Student: The target is the UPF0125 protein CBR65_16870 from Gammaproteobacteria, possibly just one domain of it.

Target sequence: MADFDLITVEVAYALPHQQKIIELLVEPGTTALQAVERSGIVKIFPEIEITSARMGIFGQALGTKGLNPPDTYELHPGDRVEIYRPLKSDPKEARRKRAEKTKEADTGD

Starting minibinder: SERERRRRFERRVFAPMRLVAAVTDRARDEIDAEIRRVRARGGGRRNRRRVRELQALKRAVGTVRLILMAQLQGLIQ

The two are predicted to dock like this:
């Protein structure tokens, strides 16, 4: 359809010494996850695991407190999707991460 | 000791991160409330300019939060 209904949104990610904010034009109904995919930000920061990354809109985490998760949250004009870094944790986190990684559905790829 | 190491990270990293989150969450909420109040006054040119200024402030708060959180997280790597 015509491009007259596009909305402006942003996608952002930061490391301690490097950050990027990318502006996009997207159709109404575009989800936060789709905007992240289309932004190219994963090419700039390959450590982002988009299927598991925590994301938010101006500090409000998606998939919590009544907000849709990234794959169903439809963006509004002016929204900024923030991609958050995972926190490093103690040895107990390493054990949980191994258990998660070895889920039955893993591995063909 | 492990207990002292944990207290040091709590004091130097985790507590500051919670503070940044609390302050910037409050700032965002107050900005949103002010935008609603300005829009309720009417859609005139002065009010539209004020909304644009508040939206720019909201973006700036978000940028500061994003950068500060990344820098604080860098202290534990």
């Amino acid at each position: 359809m015509a491009d007259f209904d596009l909305i402006t949104v942003e996608v952002a990610y930061a490391l301690p010494h490097q950050q990027k904010i990318i502006e996009l034009l997207v159709e109404p109904g575009t989800t936060a996850l789709q905007a992240v995919e289309r932004s190219g930000i994963v090419k700039i920061f390959p450590e982002i695991e988009i299927t598991s990354a925590r994301m938010g809109i101006f500090g409000q985490a998606l998939g919590t407190k009544g907000l849709n998760p990234p794959d169903t949250y439809e963006l509004h004009p002016g929204d900024r999707v923030e991609i958050y870094r995972p926190l490093k944790s103690d040895p107990k986190e390493a054990r949980r991460k191994r258990a998660e990684k070895t889920k039955e559905a893993d591995t063909g790829d | 000791s492990e207990r002292e190491r944990r207290r040091r990270f709590e004091r130097r990293v985790f507590a500051p991160m919670r503070l940044v989150a609390a302050v910037t969450d409050r700032a965002r909420d107050e900005i949103d409330a002010e935008i609603r109040r300005v829009r309720a006054r009417g859609g005139g040119r002065r009010n539209r300019r004020r909304v644009r200024e508040l939206q720019a402030l909201k973006r700036a708060v978000g940028t500061v939060r994003l950068i500060l959180m990344a820098q604080l997280q860098g202290l534990i790597q």

Where is the site?

Tutor: It spans target strand residues, including A12 to L15, Q19, I21 and R80, and loop residues, including P16, F58 to Q60 and R85 to L87. The binder meets it mainly with its second helix. All structures and binding outcomes here are computational estimates, and none has been measured.

Student: What does R59E do in the binder's second helix?

Tutor: It is predicted to be strongly deleterious. R59 hydrogen-bonds through its backbone to target R80, whereas the candidate has no reliable placement. Glutamate keeps that backbone, so the bond alone doesn't explain the loss.

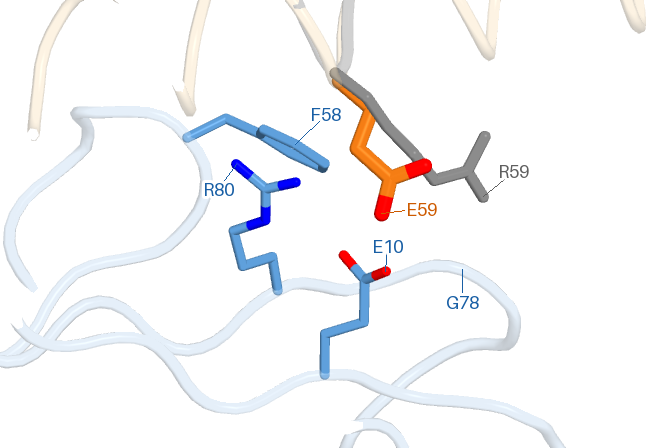
R59E overlaid on the earlier pose near target E10, F58 and R80, with the old side chain gray, the new orange and target residues blue. These views use one predicted model apiece and draw its polar contacts as dashes; some don't hold up in repeat predictions, and the text doesn't count them.

Student: And L66K, further along that helix?

Tutor: The prediction is again strongly deleterious. L66 rests against target A12, Y13 and A14, and with lysine no convincing complex forms. Burying a charge against that strand is probably costly.

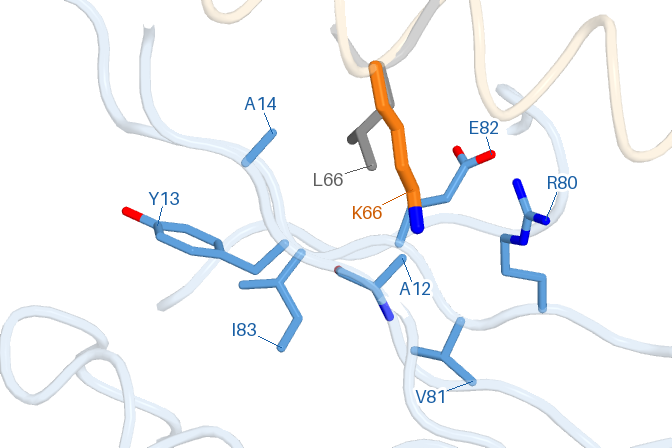
L66K overlaid on the earlier pose beside target A12, Y13 and A14.

Student: What about R59M with A70V?

Tutor: Together they are predicted to be strongly deleterious, leaving the binding mode uncertain. Besides replacing R59, they enlarge A70, which nestles against target A14 and L15. Either mutation could be responsible.

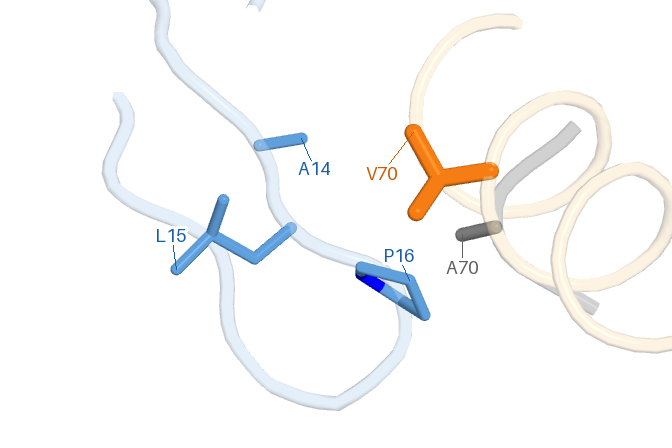
A70V with target A14, L15 and P16.

Student: How does L66W with A70E fare?

Tutor: It is predicted to be severely deleterious, with no dependable pose. A bulky ring and a charge replace two nonpolar side chains flanking target A14, so crowding and charge burial are both plausible causes.

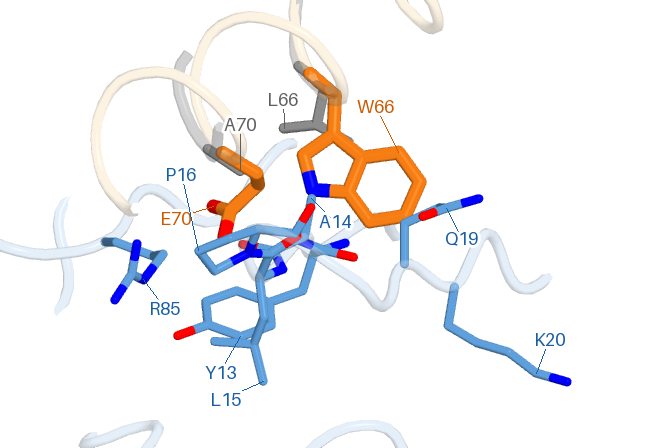
L66W and A70E overlaid on the earlier pose near target Y13 to P16.

Student: And A70W alone?

Tutor: That too is predicted to be strongly deleterious. Alanine's fit against target A14 and L15 gives way to an uncertain placement, suggesting there is too little room for tryptophan.

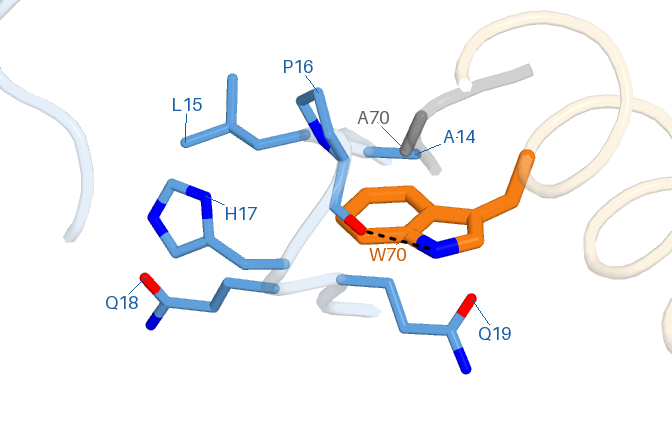
A70W beside target A14 to Q19.

Student: What happens with I67V and Q77H?

Tutor: The pair is predicted to be neutral, so the start remains the working design. Valine preserves isoleucine's contact with target Q19. In the binder's terminal loop, histidine loses glutamine's hydrogen bond to target R85, apparently at little cost.

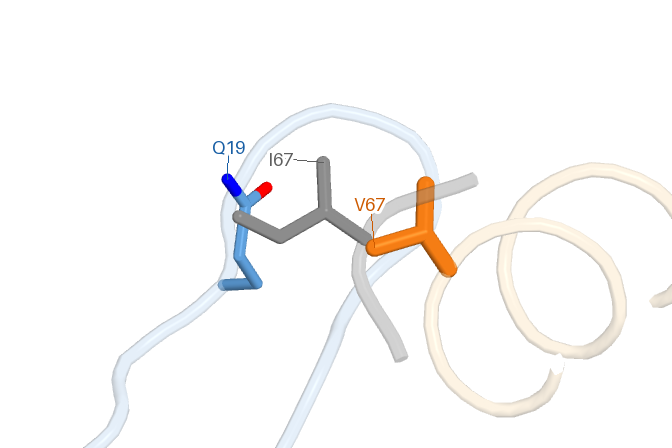
I67V next to target Q19.

Student: What of R28E, in the first helix, with A70M?

Tutor: A strongly deleterious effect is predicted, and no pose is trustworthy. R28 hydrogen-bonds to the backbone of target F58 and lies against F58 and Q60. Glutamate cannot donate that bond, but methionine may also crowd position 70.

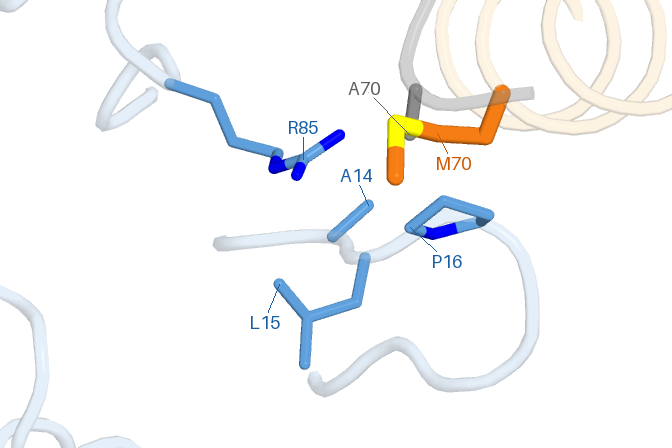
A70M overlaid on the earlier pose near target A14, L15 and P16.

Student: And D25S with Q77E?

Tutor: This candidate is predicted to be beneficial and becomes the working design. First-helix D25 only grazes target G59, and serine makes no lasting contact. E77 turns the hydrogen bond with target R85 into a salt bridge, while binder Q73 gains a hydrogen bond to the backbone of target P86. The charge pairing is an appealing explanation, though removing aspartate may also contribute.

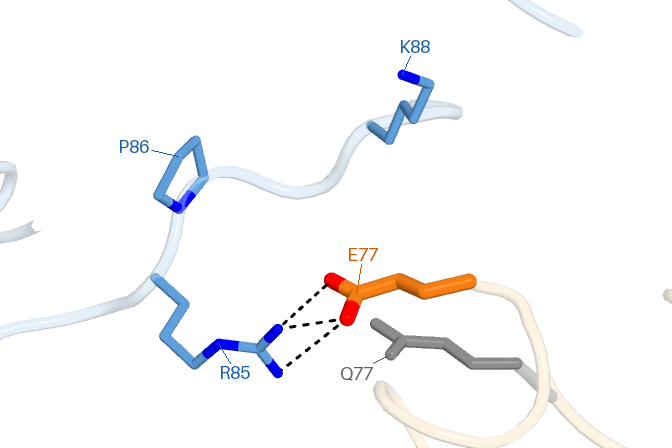
Q77E with target R85, P86 and K88.

Student: What do F14R and A70T do to that design?

Tutor: They are predicted to be deleterious. First-helix F14 brushes target L87, a contact arginine loses. T70 reaches target P16 as well as A14 and L15, but the binder shifts and Q73 loses its bond to P86. Threonine may be nudging the helix away, although the pairing prevents a firm attribution.

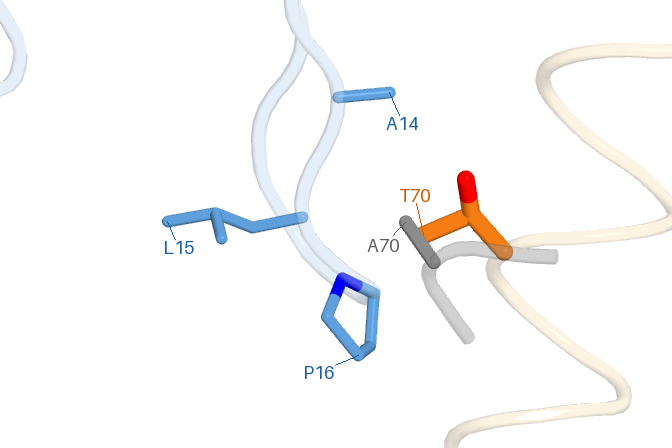
A70T against target A14, L15 and P16.

Student: How about Q73E?

Tutor: It is predicted to be deleterious. Q73 lies against target R85 and L87 and bonds to the P86 backbone, whereas glutamate merely skims R85. Proline's backbone offers only an acceptor, so glutamine's donating amide probably suits this spot better.

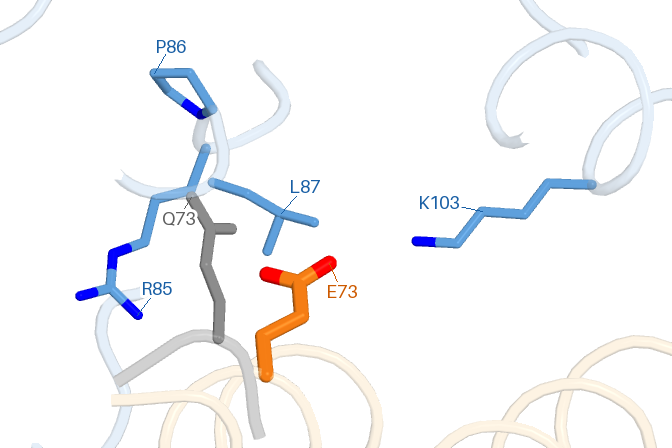
Q73E near target R85, P86 and L87.

Student: And R65Q with E77K?

Tutor: The predicted effect is strongly deleterious, with no credible docking. Second-helix R65 has only a glancing contact with target G59, while E77 pairs with target R85. Lysine could turn that attraction into repulsion, though R65Q may share the blame.

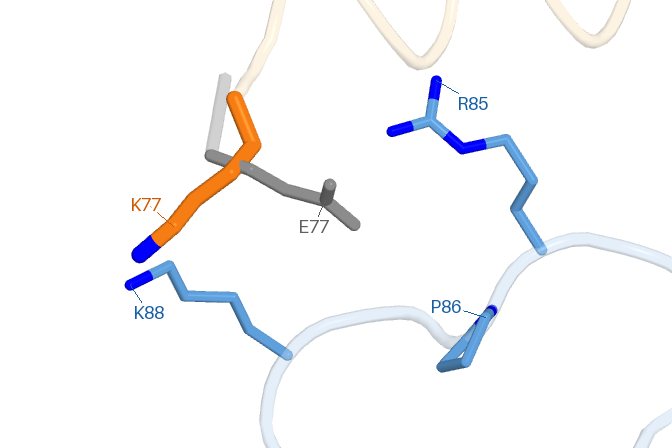
E77K beside target R85, P86 and K88.

Student: What about K58F in the second helix?

Tutor: It is predicted to be deleterious. Like lysine, the new ring leans on the target's own F58, but binder R28 loses contact with target Q60, and binder R59 with target F58. A flexible side chain may accommodate those neighbors better.

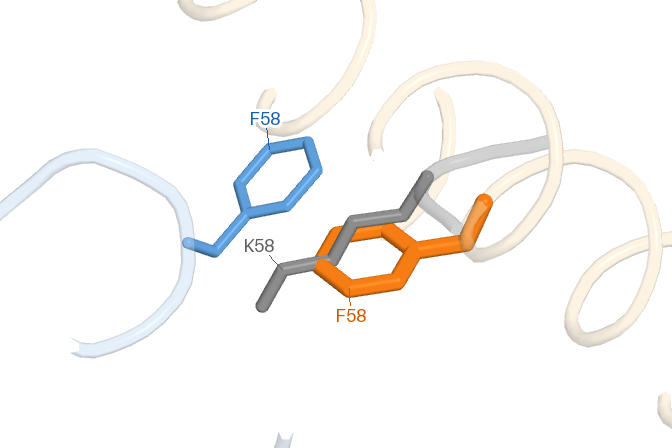
Binder K58F against target F58.

Student: And R3M, early in the first helix?

Tutor: It is predicted to be neutral and is not kept. Neither side chain holds on to the target. Elsewhere, binder E77 picks up contact with target K88 and Q73 loses its P86 bond, so that bond alone seems not to be decisive.

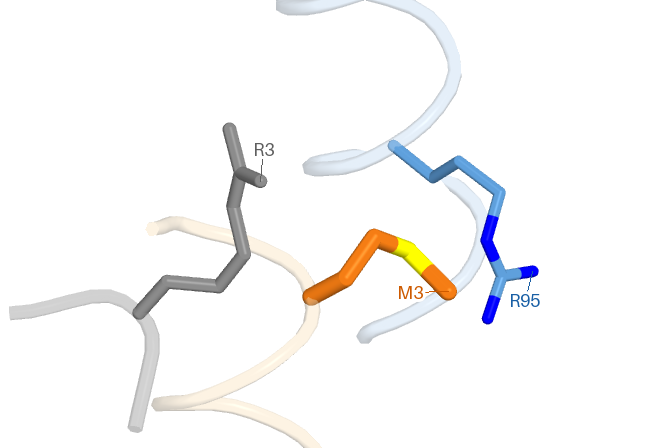
R3M near target R95, with the old binder overlaid on the new pose.

Student: What comes of A70V with Q71T?

Tutor: They are predicted to be strongly deleterious. Valine retains target A14 and L15 and adds P16, while threonine gives up Q71's light touch on P16. Neither is isolated, but every candidate enlarging A70 fares worse, which suggests a tight space.

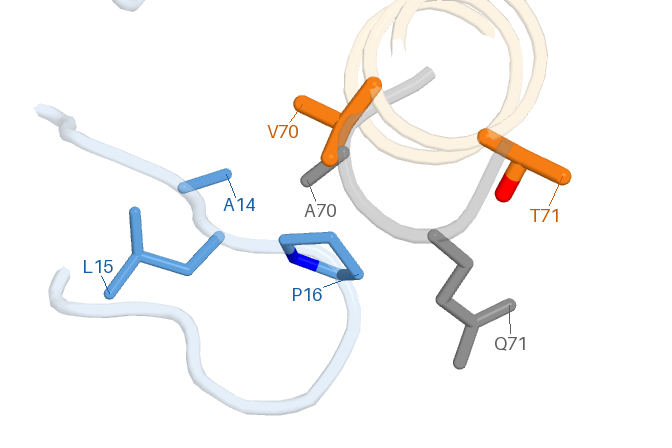
A70V and Q71T near target A14, L15 and P16.

Student: And G62F, in the second helix?

Tutor: This mutation is predicted to be beneficial, and it joins the working design. Glycine scarcely reaches target R80, whereas phenylalanine settles against target F58 and G59 as the binder repositions. The ring probably fills vacant space, and replacing glycine may also steady the helix.

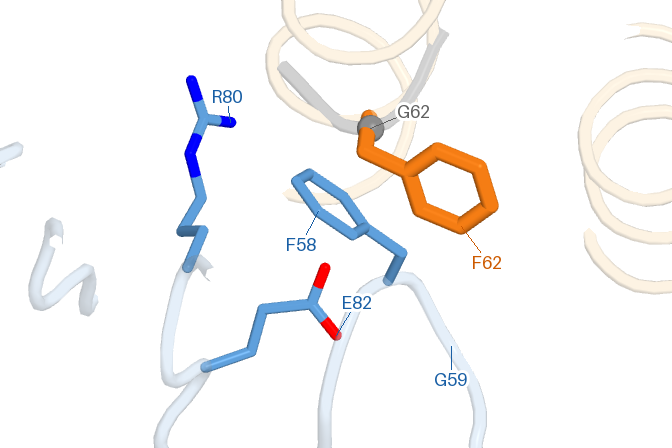
G62F with target F58, G59, R80 and E82.

Student: What does R28D do?

Tutor: It is predicted to be strongly deleterious. Aspartate loses the hydrogen bond to the target F58 backbone and the packing on F58 and Q60, and the pose moves. As with R28E, an acid cannot donate that bond, and this single mutation points to R28 as an anchor.

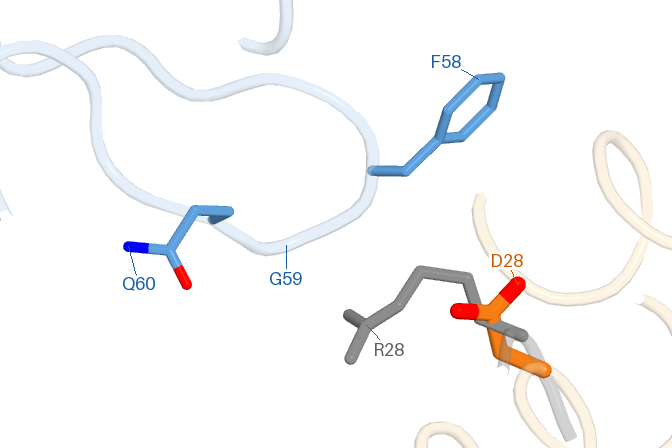
R28D near target F58, G59 and Q60.

Student: And R3Q?

Tutor: The prediction is neutral, so the working design stands. Like arginine and methionine, glutamine makes no persistent target contact here.

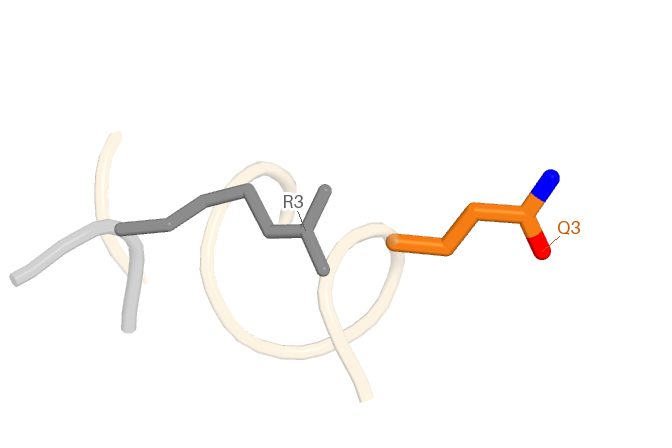
R3Q, with the old binder overlaid on the new pose and no target residue close enough to draw.

Student: How do F62Y and Q73N fare?

Tutor: They are predicted to be deleterious. Tyrosine stays against target F58 and hydrogen-bonds to its backbone, but loses G59. Asparagine still meets target L87. The binder shifts, with L66 trading target Y13 for I21. The added bond evidently does not guarantee a gain, and either mutation could cause the decline.

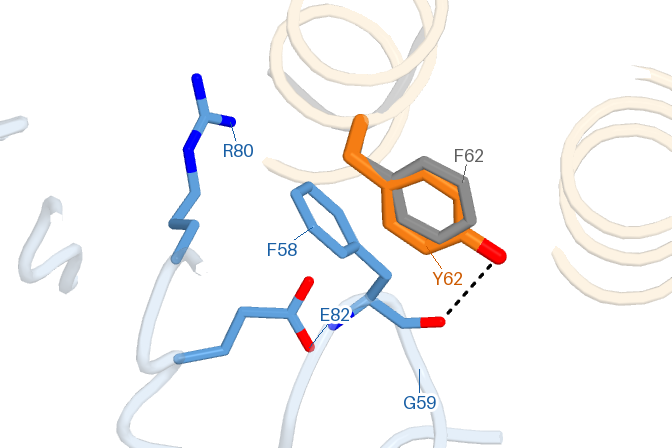
F62Y with target F58, G59, R80 and E82.

Student: And R12A with S25N, both in the first helix?

Tutor: The pair is predicted to be beneficial and is carried forward. Binder position 12 has no stable target contact before or after. N25 just grazes target G59, which binder F62 stops touching. These contacts don't explain the gain.

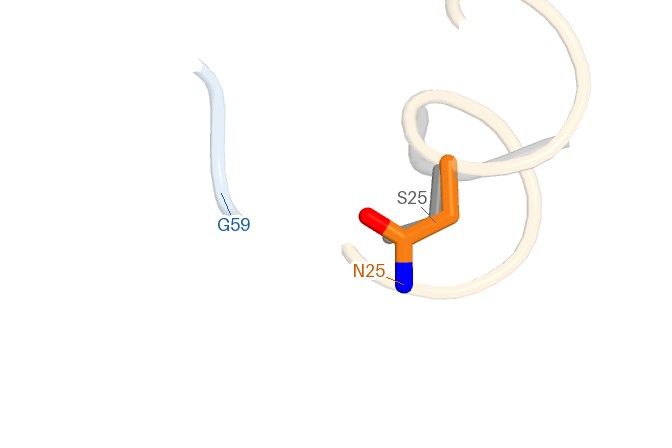
S25N beside target G59.

Student: Which design is best overall?

Tutor: That last candidate, carrying R12A, D25N, G62F and Q77E relative to the start. It is predicted to bind far better, with a confidently modelled interface.

Final sequence: SERERRRRFERAVFAPMRLVAAVTNRARDEIDAEIRRVRARGGGRRNRRRVRELQALKRAVFTVRLILMAQLQGLIE

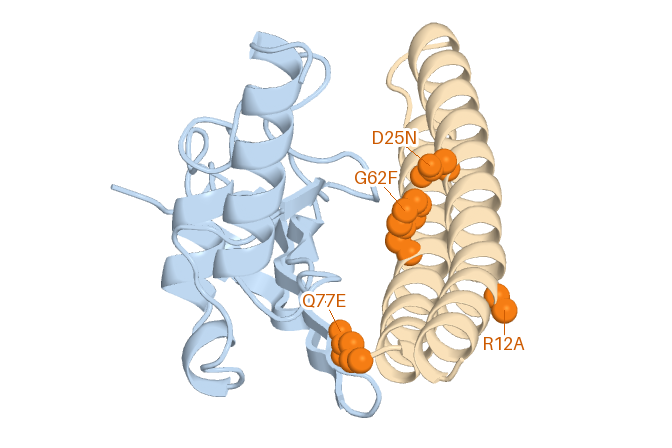
The final complex, with the target pale blue, the binder pale orange and side chains that differ from the start as orange spheres.

Student: So what does this target want from a binder?

Tutor: Around target F58, the predictions favor R28 as a long hydrogen-bond donor, phenylalanine at 62, flexible lysine at 58 and arginine at 59. Along the strands, they favor nonpolar L66 against target Y13, A14 and I21, and tiny A70 against A14 and L15. Binder T63 hydrogen-bonds to target R80, though it is never varied, and either isoleucine or valine at 67 appears to suit target Q19. At the target's R85 to L87 loop, they favor glutamine at 73 and probably glutamate at 77.

The predictions argue against acids at binder positions 28, 59 and 73, lysine at 66 and phenylalanine at 58. With less certainty, since most of the evidence comes from paired mutations, they also disfavor a positive charge at 77 and anything larger than alanine at 70.